User: Which surface of this Amnibacterium pyridoxamine 5'-phosphate oxidase family protein does the 72-residue minibinder cover?

Target: MTMTTTTDHVEHLDEAECWHRLLGAQVGRLAFDGRHAVSIVPLNYVVRGHSLLFRTVSDADLLTPQRRPVAFEIDGWSSRTAWSVVAQGDLNPDPDPDVLAREAEIGLAPWAPDDRGPRSTVVELVVRTVSGRSFPRHPRSDVPWYW

Starting binder: MRIIVKDEDGEVVATLEGESILEDYARVYQEYKEAERPYYVTLYSDRGKVLILEVPGSAFSPETLAFILARY

Structure prediction before any mutation:
């Protein structure tokens, strides 16, 4: 009478799992309050401690002298699961001098090809919190986000 | 891929590379975990670029390394 079914469910990723995902990806999307609207830009990144480092050349909105809150998102999927992680924290445009001294070794690549100028800068997101979700691809998992 | 392992004093205590990098790292990870000693990991790509910079080893499990290797 009572049928046992496998139900779709969302699992919340703990902090360790969120960092596992962040350590394993190389590109994400930074959301910040731009001059005229909320902006989202794709960026390559490197994890350092509990910070994310990325290089940018030309977006003055990212290079303000004051820390400001931002969000950084990554996601992915396999045949069985899909997941996302959001890191929230503050942008710090003046990274640790040791990072600047090792800039060439760090090798942060710009996401877009037009960001290859000689004057690029490293920006740090000091992460306050991470959160994430994982969910199975069953039965509707084939459809919702690729369009 | 290449891993540089530094101890709490900043001294390089291991440089790991080659086909056994995952197994070798798992040994380092377990050794320091059992000893309750901190260490720090820097991961370089095959092209010599930093992918992970001086991250605490307790936060960088062999499972995380395997995940990265599978994507590269």
């Amino acid at each position: 009478m009572t049928m046992t079914t496998t139900t779709d469910h969302v699992e919340h990723l703990d902090e360790a799992e969120c960092w596992h995902r962040l350590l394993g990806a190389q590109v994400g999307r930074l959301a910040f309050d731009g001059r005229h609207a909320v902006s989202i830009v794709p960026l390559n990144y490197v994890v350092r401690g509990h910070s994310l480092l990325f290089r940018t050349v030309s977006d003055a909105d990212l290079l303000t002298p004051q820390r400001r809150p931002v969000a950084f998102e990554i996601d992915g999927w396999s045949s069985r699961t899909a997941w996302s992680v959001v890191a929230q924290g503050d942008l710090n445009p003046d990274p640790d001098p040791d990072v600047l001294a090792r800039e060439a070794e760090i090798g942060l690549a710009p996401w877009a090809p037009d960001d290859r100028g000689p004057r690029s800068t490293v920006v740090e997101l000091v992460v306050r919190t991470v959160s994430g979700r994982s969910f199975p691809r069953h039965p509707r998992s084939d459809v919702p986000w690729y369009w | 891929m290449r891993i540089i392992v530094k101890d709490e004093d900043g001294e390089v205590v291991a440089t790991l590379e080659g086909e056994s990098i995952l197994e070798d790292y798992a040994r380092v990870y377990q050794e320091y975990k059992e000893a309750e000693r901190p260490y720090y990991v820097t991961l370089y790509s095959d092209r010599g670029k930093v992918l992970i910079l001086e991250v605490p080893g307790s936060a960088f499990s062999p499972e995380t390394l395997a995940f990265i290797l599978a994507r590269y």

Model: It covers a strand and the neighboring helices. The binder's fourth strand pairs with target Val47, its second helix lies against target His20, Leu23 and Gly24, and a loop meets target Glu105. All structures and outcomes here come from a computational model, so they are plausible predictions that no measurement has confirmed.

User: Binder Ala59, in a loop, only grazes target Leu23. What does A59R do?

Model: The mutant ranks higher and becomes the working design. Arg59 forms a salt bridge with target Glu15, packs against Trp19 and hydrogen-bonds to His50. Its length and charge probably let it use partners beyond alanine's reach.

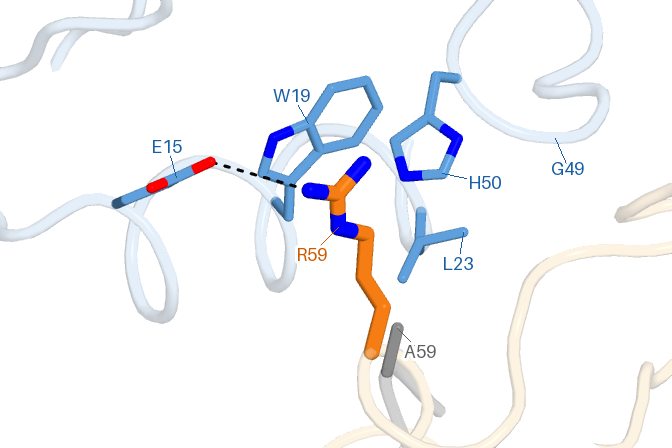
A59R near target Glu15, Trp19 and His50, with the old side chain gray, the new one orange and target residues blue. Each close-up shows one of several predicted models, with close polar atoms joined by dashes; the description keeps to bonds found in a majority of the models.

User: What about V50H with T64R? Binder Val50 rests on target Glu105 and Ile106, while Thr64 hydrogen-bonds to target His20 and packs against it and Leu23.

Model: Predicted affinity falls sharply, and the model cannot place the binder reliably. Both new residues are larger and may crowd close contacts, though either could be responsible.

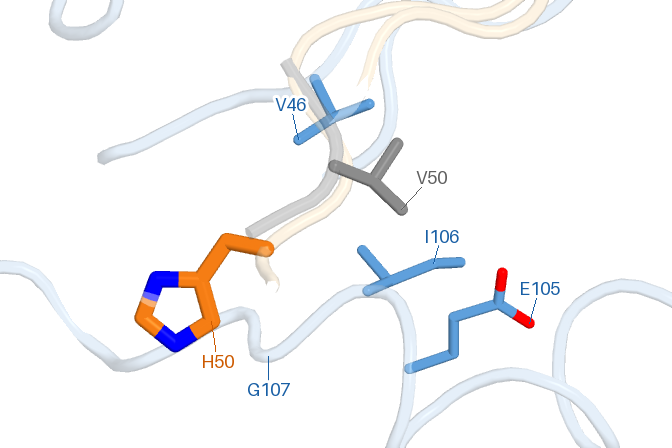
V50H beside target Glu105 and Ile106.

User: Binder Phe60 brushes target Leu23, and Glu63 brushes target His20. How do F60Y and E63I fare together?

Model: They rank far lower, with no dependable pose. Such light contacts do not explain the drop.

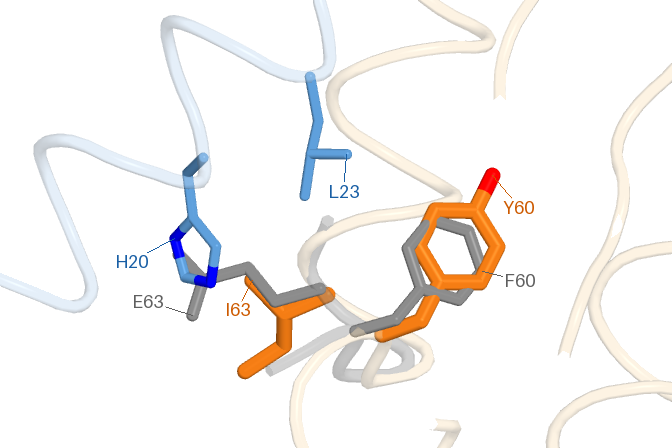
F60Y and E63I near target His20 and Leu23.

User: Suppose that helical Glu63 changes by E63R, alongside Y72N. Binder Tyr72 packs against target Gln26 and hydrogen-bonds to it.

Model: Predicted affinity increases, and both substitutions join the working design. Arg63 makes a salt bridge with target Glu17, and packs against and hydrogen-bonds to His20. Asn72 hardly reaches Gln26. Replacing an acid with a base near Glu17 plausibly helps, but neither substitution is tested alone.

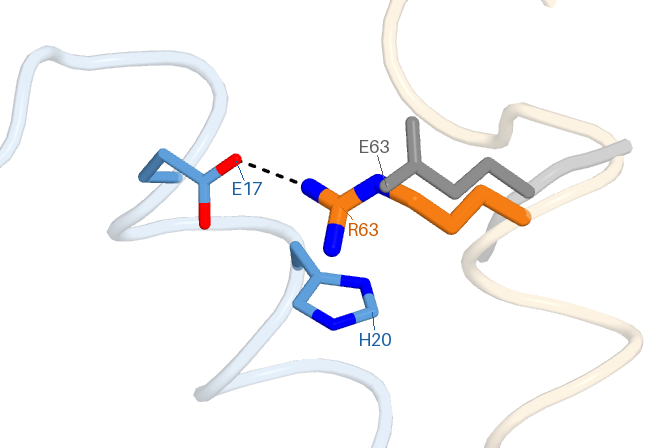
E63R beside target Glu17 and His20.

User: Binder Glu54 has a salt bridge with target Arg102, and Phe67 lies on target His20 and Gly24. What happens with E54R and F67K?

Model: The pair is predicted to weaken binding greatly, leaving the pose uncertain. Arg54 could repel target Arg102, while Lys67 gives up a flat ring suited to the surface over a glycine. Their effects cannot be separated.

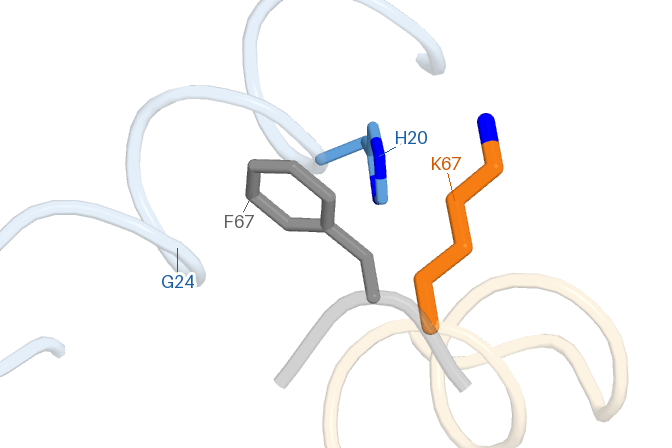
F67K against target His20 and Gly24.

User: And Y44R with F60Y? Binder Tyr44 hydrogen-bonds to target Glu105, and Phe60 has its slight contact with target Leu23.

Model: This mutant ranks much lower and has no reliable placement. F60Y appears in both this pair and the earlier one, which makes its added hydroxyl suspect without proving it the cause.

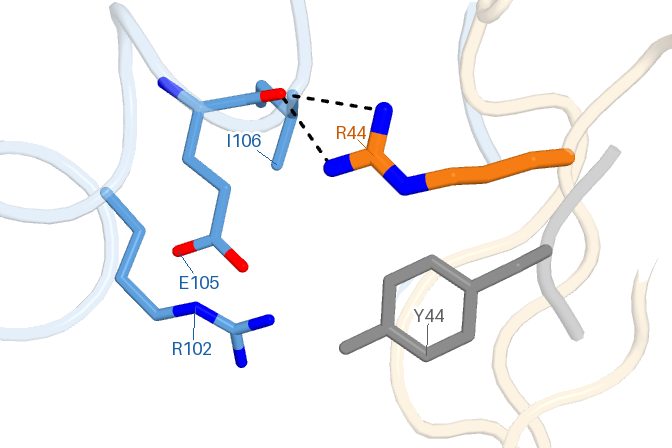
Y44R near target Arg102, Glu105 and Ile106.

User: Binder Lys49, in a loop, hydrogen-bonds to the backbone of target Ala104. Does K49H matter?

Model: Predicted affinity is essentially unchanged, so the working design keeps lysine. His49 loses the bond and only skims target Gly107, suggesting that the bond contributes little.

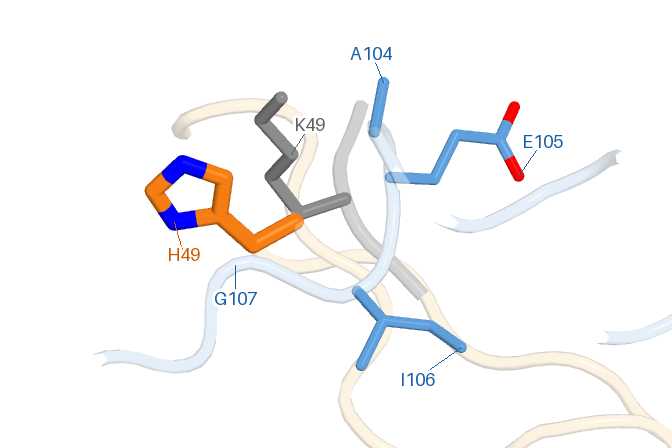
K49H near target Ala104 and Gly107.

User: Next door, binder Val50 shares a backbone hydrogen bond with target Glu105 and packs against it and Ile106. What does V50T give?

Model: Predicted affinity decreases steeply, and no convincing pose emerges. Threonine has nearly valine's shape but swaps a methyl for a hydroxyl, so the position probably needs a nonpolar group against target Ile106.

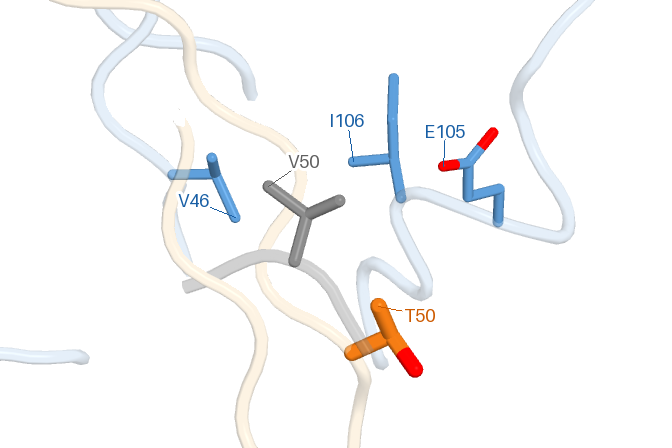
V50T beside target Glu105 and Ile106.

User: How about E54H alone, where the binder's glutamate pairs with target Arg102?

Model: It ranks far below the working design, and the binder's position becomes uncertain. Histidine cannot supply the negative charge, which suggests the salt bridge matters and fits the result for the pair containing E54R.

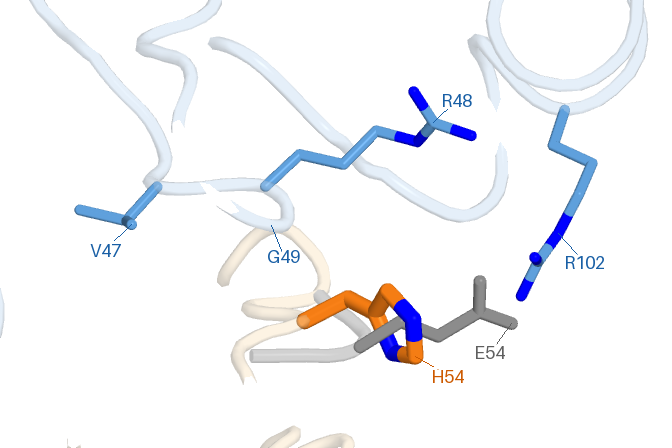
E54H near target Arg48 and Arg102.

User: Binder Leu53 makes backbone hydrogen bonds with target Val47 and Gly49 and packs against Arg48 and Ile106. What follows from L53F?

Model: Binding is predicted to weaken markedly. Phe53 keeps that packing and the Val47 bond, and also touches target Arg102. However, the Gly49 bond disappears, as does binder Arg63's hydrogen bond to target His20. The larger ring may push the binder out of its close fit.

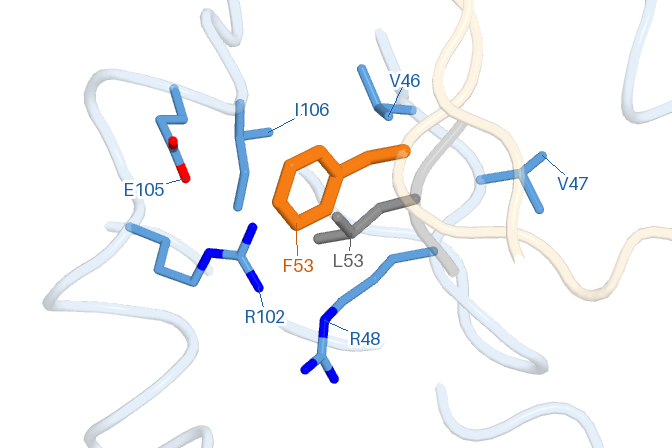
L53F among target Val47, Arg48, Arg102 and Ile106.

User: Binder Arg63 pairs with target Glu17, Thr64 packs against target Leu23, and both lie against and hydrogen-bond to target His20. What about R63W with T64S?

Model: Predicted affinity drops a long way, with no trustworthy pose. Tryptophan cannot make the salt bridge, and serine lacks threonine's methyl for packing. Either loss could matter.

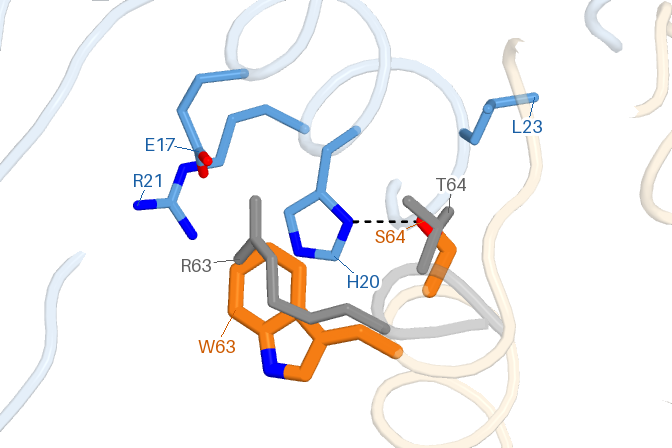
R63W and T64S near target Glu17, His20 and Leu23.

User: Consider E54I with R59Y. Binder Glu54 pairs with target Arg102, while Arg59 contacts target Glu15, Trp19 and His50.

Model: The mutant ranks far lower, and the model finds no clear arrangement. Both substitutions remove a charge used in a salt bridge. Losing Glu54 may be enough, judging by E54H, so this says little about Tyr59.

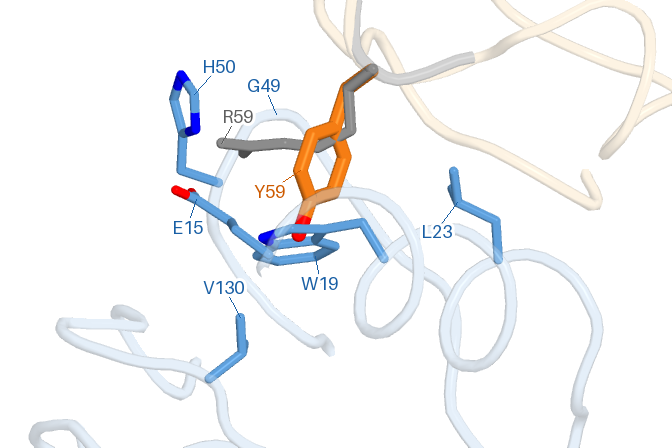
R59Y near target Glu15, Trp19 and His50.

User: Binder Val55, on the fourth strand, packs against target Leu23 and Val47. What is the effect of V55L?

Model: Predicted affinity falls heavily, and the pose is unresolved. Leucine is also hydrophobic, but it is longer and branches farther from the backbone, so it probably fits this space poorly.

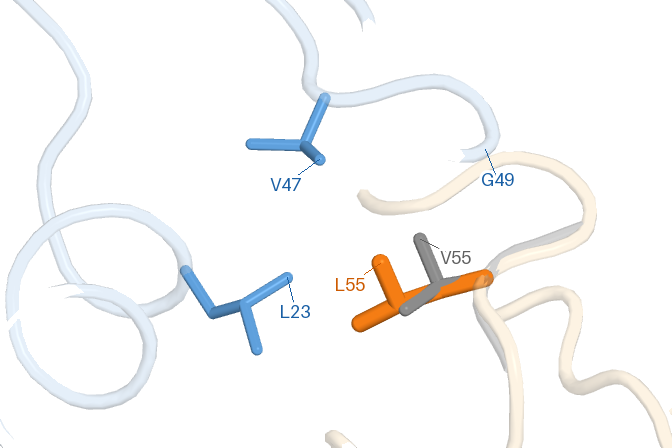
V55L beside target Leu23 and Val47.

User: What about V50P with I52A? Binder Val50 has its backbone bond to target Glu105 and packs against it and Ile106, while Ile52 rests on target Leu23.

Model: The pair is predicted to strengthen binding, and both enter the working design. Pro50 still packs against target Ile106 but loses the backbone bond. Ala52 lightly touches target Leu23, Val46 and Val47.

Elsewhere, binder Leu53 gains packing on target Val46, Glu54 gains a salt bridge with target Arg48, and Arg59 hydrogen-bonds to the backbone of target Gly49. Hydrogen bonds from binder Tyr44 to target Glu105 and from binder Arg63 to target His20 are lost. Proline keeps position 50 compact and nonpolar, and alanine may let the strand settle closer, but neither can be credited alone.

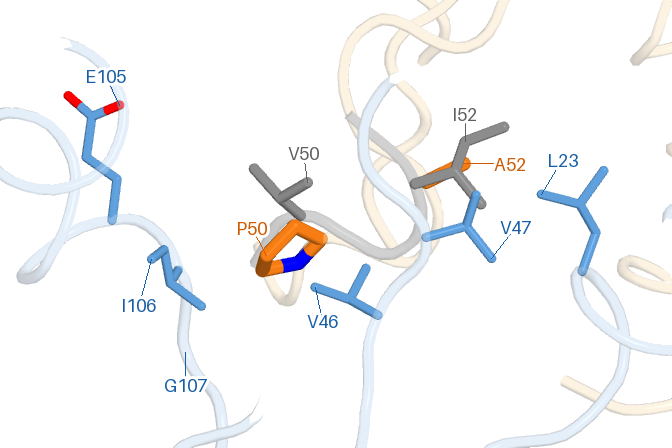
V50P and I52A near target Leu23, Val46, Val47 and Ile106.

User: Binder Arg37 is in a loop with no lasting target contact. What does R37K do?

Model: The mutant ranks about level, and Arg37 stays. Lysine keeps the charge and also makes no stable contact, so the interface probably feels little difference.

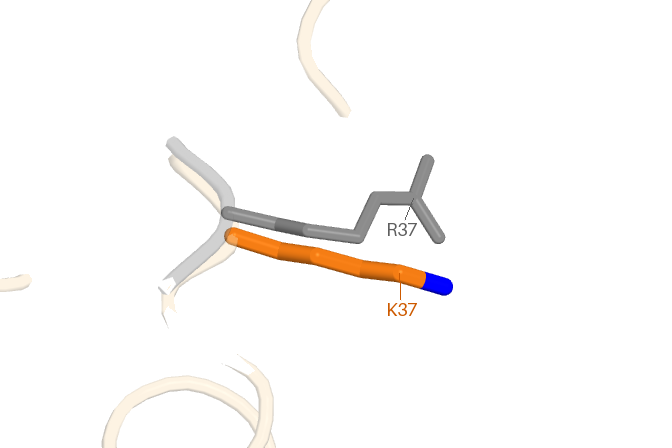
R37K, with no target residue close enough to be drawn.

User: And P50E with R63Q? Binder Pro50 packs against target Ile106. Arg63 pairs with target Glu17, lies against His20 and sits near the like charge of Arg21.

Model: Predicted affinity decreases greatly, with no reliable pose. Glu50 puts a charge where nonpolar residues have fared best, and Gln63 gives up the salt bridge. Either could outweigh any relief of repulsion from target Arg21.

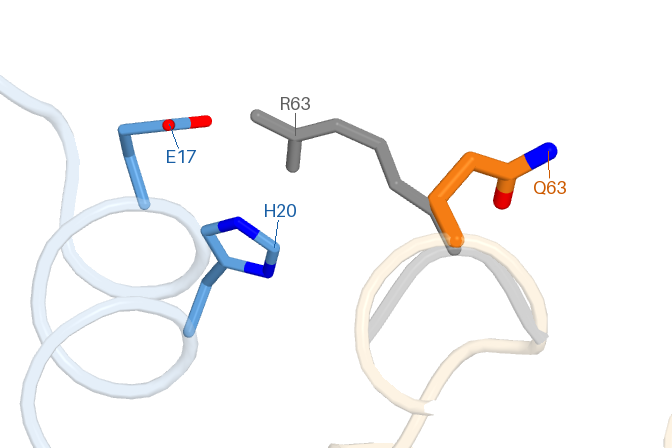
R63Q beside target Glu17 and His20.

User: Which design is best overall?

Model: The working design with V50P, I52A, A59R, E63R and Y72N ranks far higher than the start, and its predicted interface is confident.

Final binder: MRIIVKDEDGEVVATLEGESILEDYARVYQEYKEAERPYYVTLYSDRGKPLALEVPGSRFSPRTLAFILARN

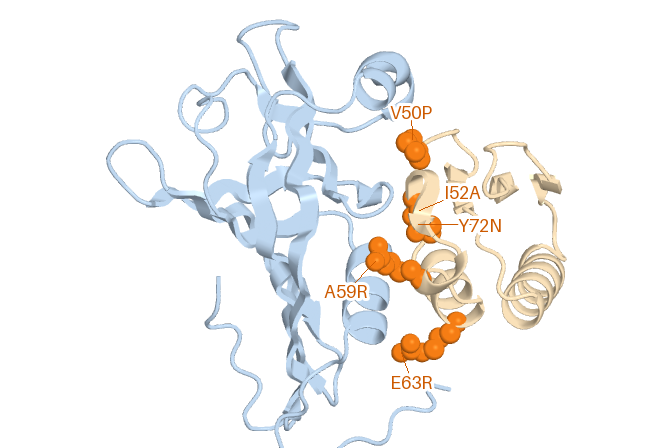
The whole final complex, with the target pale blue, the binder pale orange and side chains that differ from the start as orange spheres.

User: What does this target want from a binder?

Model: The predictions favor a closely fitted strand. Binder Leu53 bonds through its backbone to target Val47 and Gly49, Val55 fits against target Leu23 and Val47, and acidic Glu54 pairs with target Arg48 and Arg102. Position 50 does best with a compact nonpolar residue against target Ile106, with proline favored in combination with Ala52.

Long, positively charged side chains suit binder positions 59 and 63. In the final model, Arg59 contacts target Trp19, Gly49 and His50, though its earlier Glu15 salt bridge is absent, and Arg63 pairs with target Glu17. Binder Phe60, Thr64, Phe67 and Ile68 together cover target His20, Leu23 and Gly24, although none is tested singly.

The predictions argue against extra bulk at binder positions 53 and 55, polar side chains at 50 and loss of the acid at 54. A similar residue is no guarantee at these positions, since even valine to threonine or leucine carries a large predicted cost.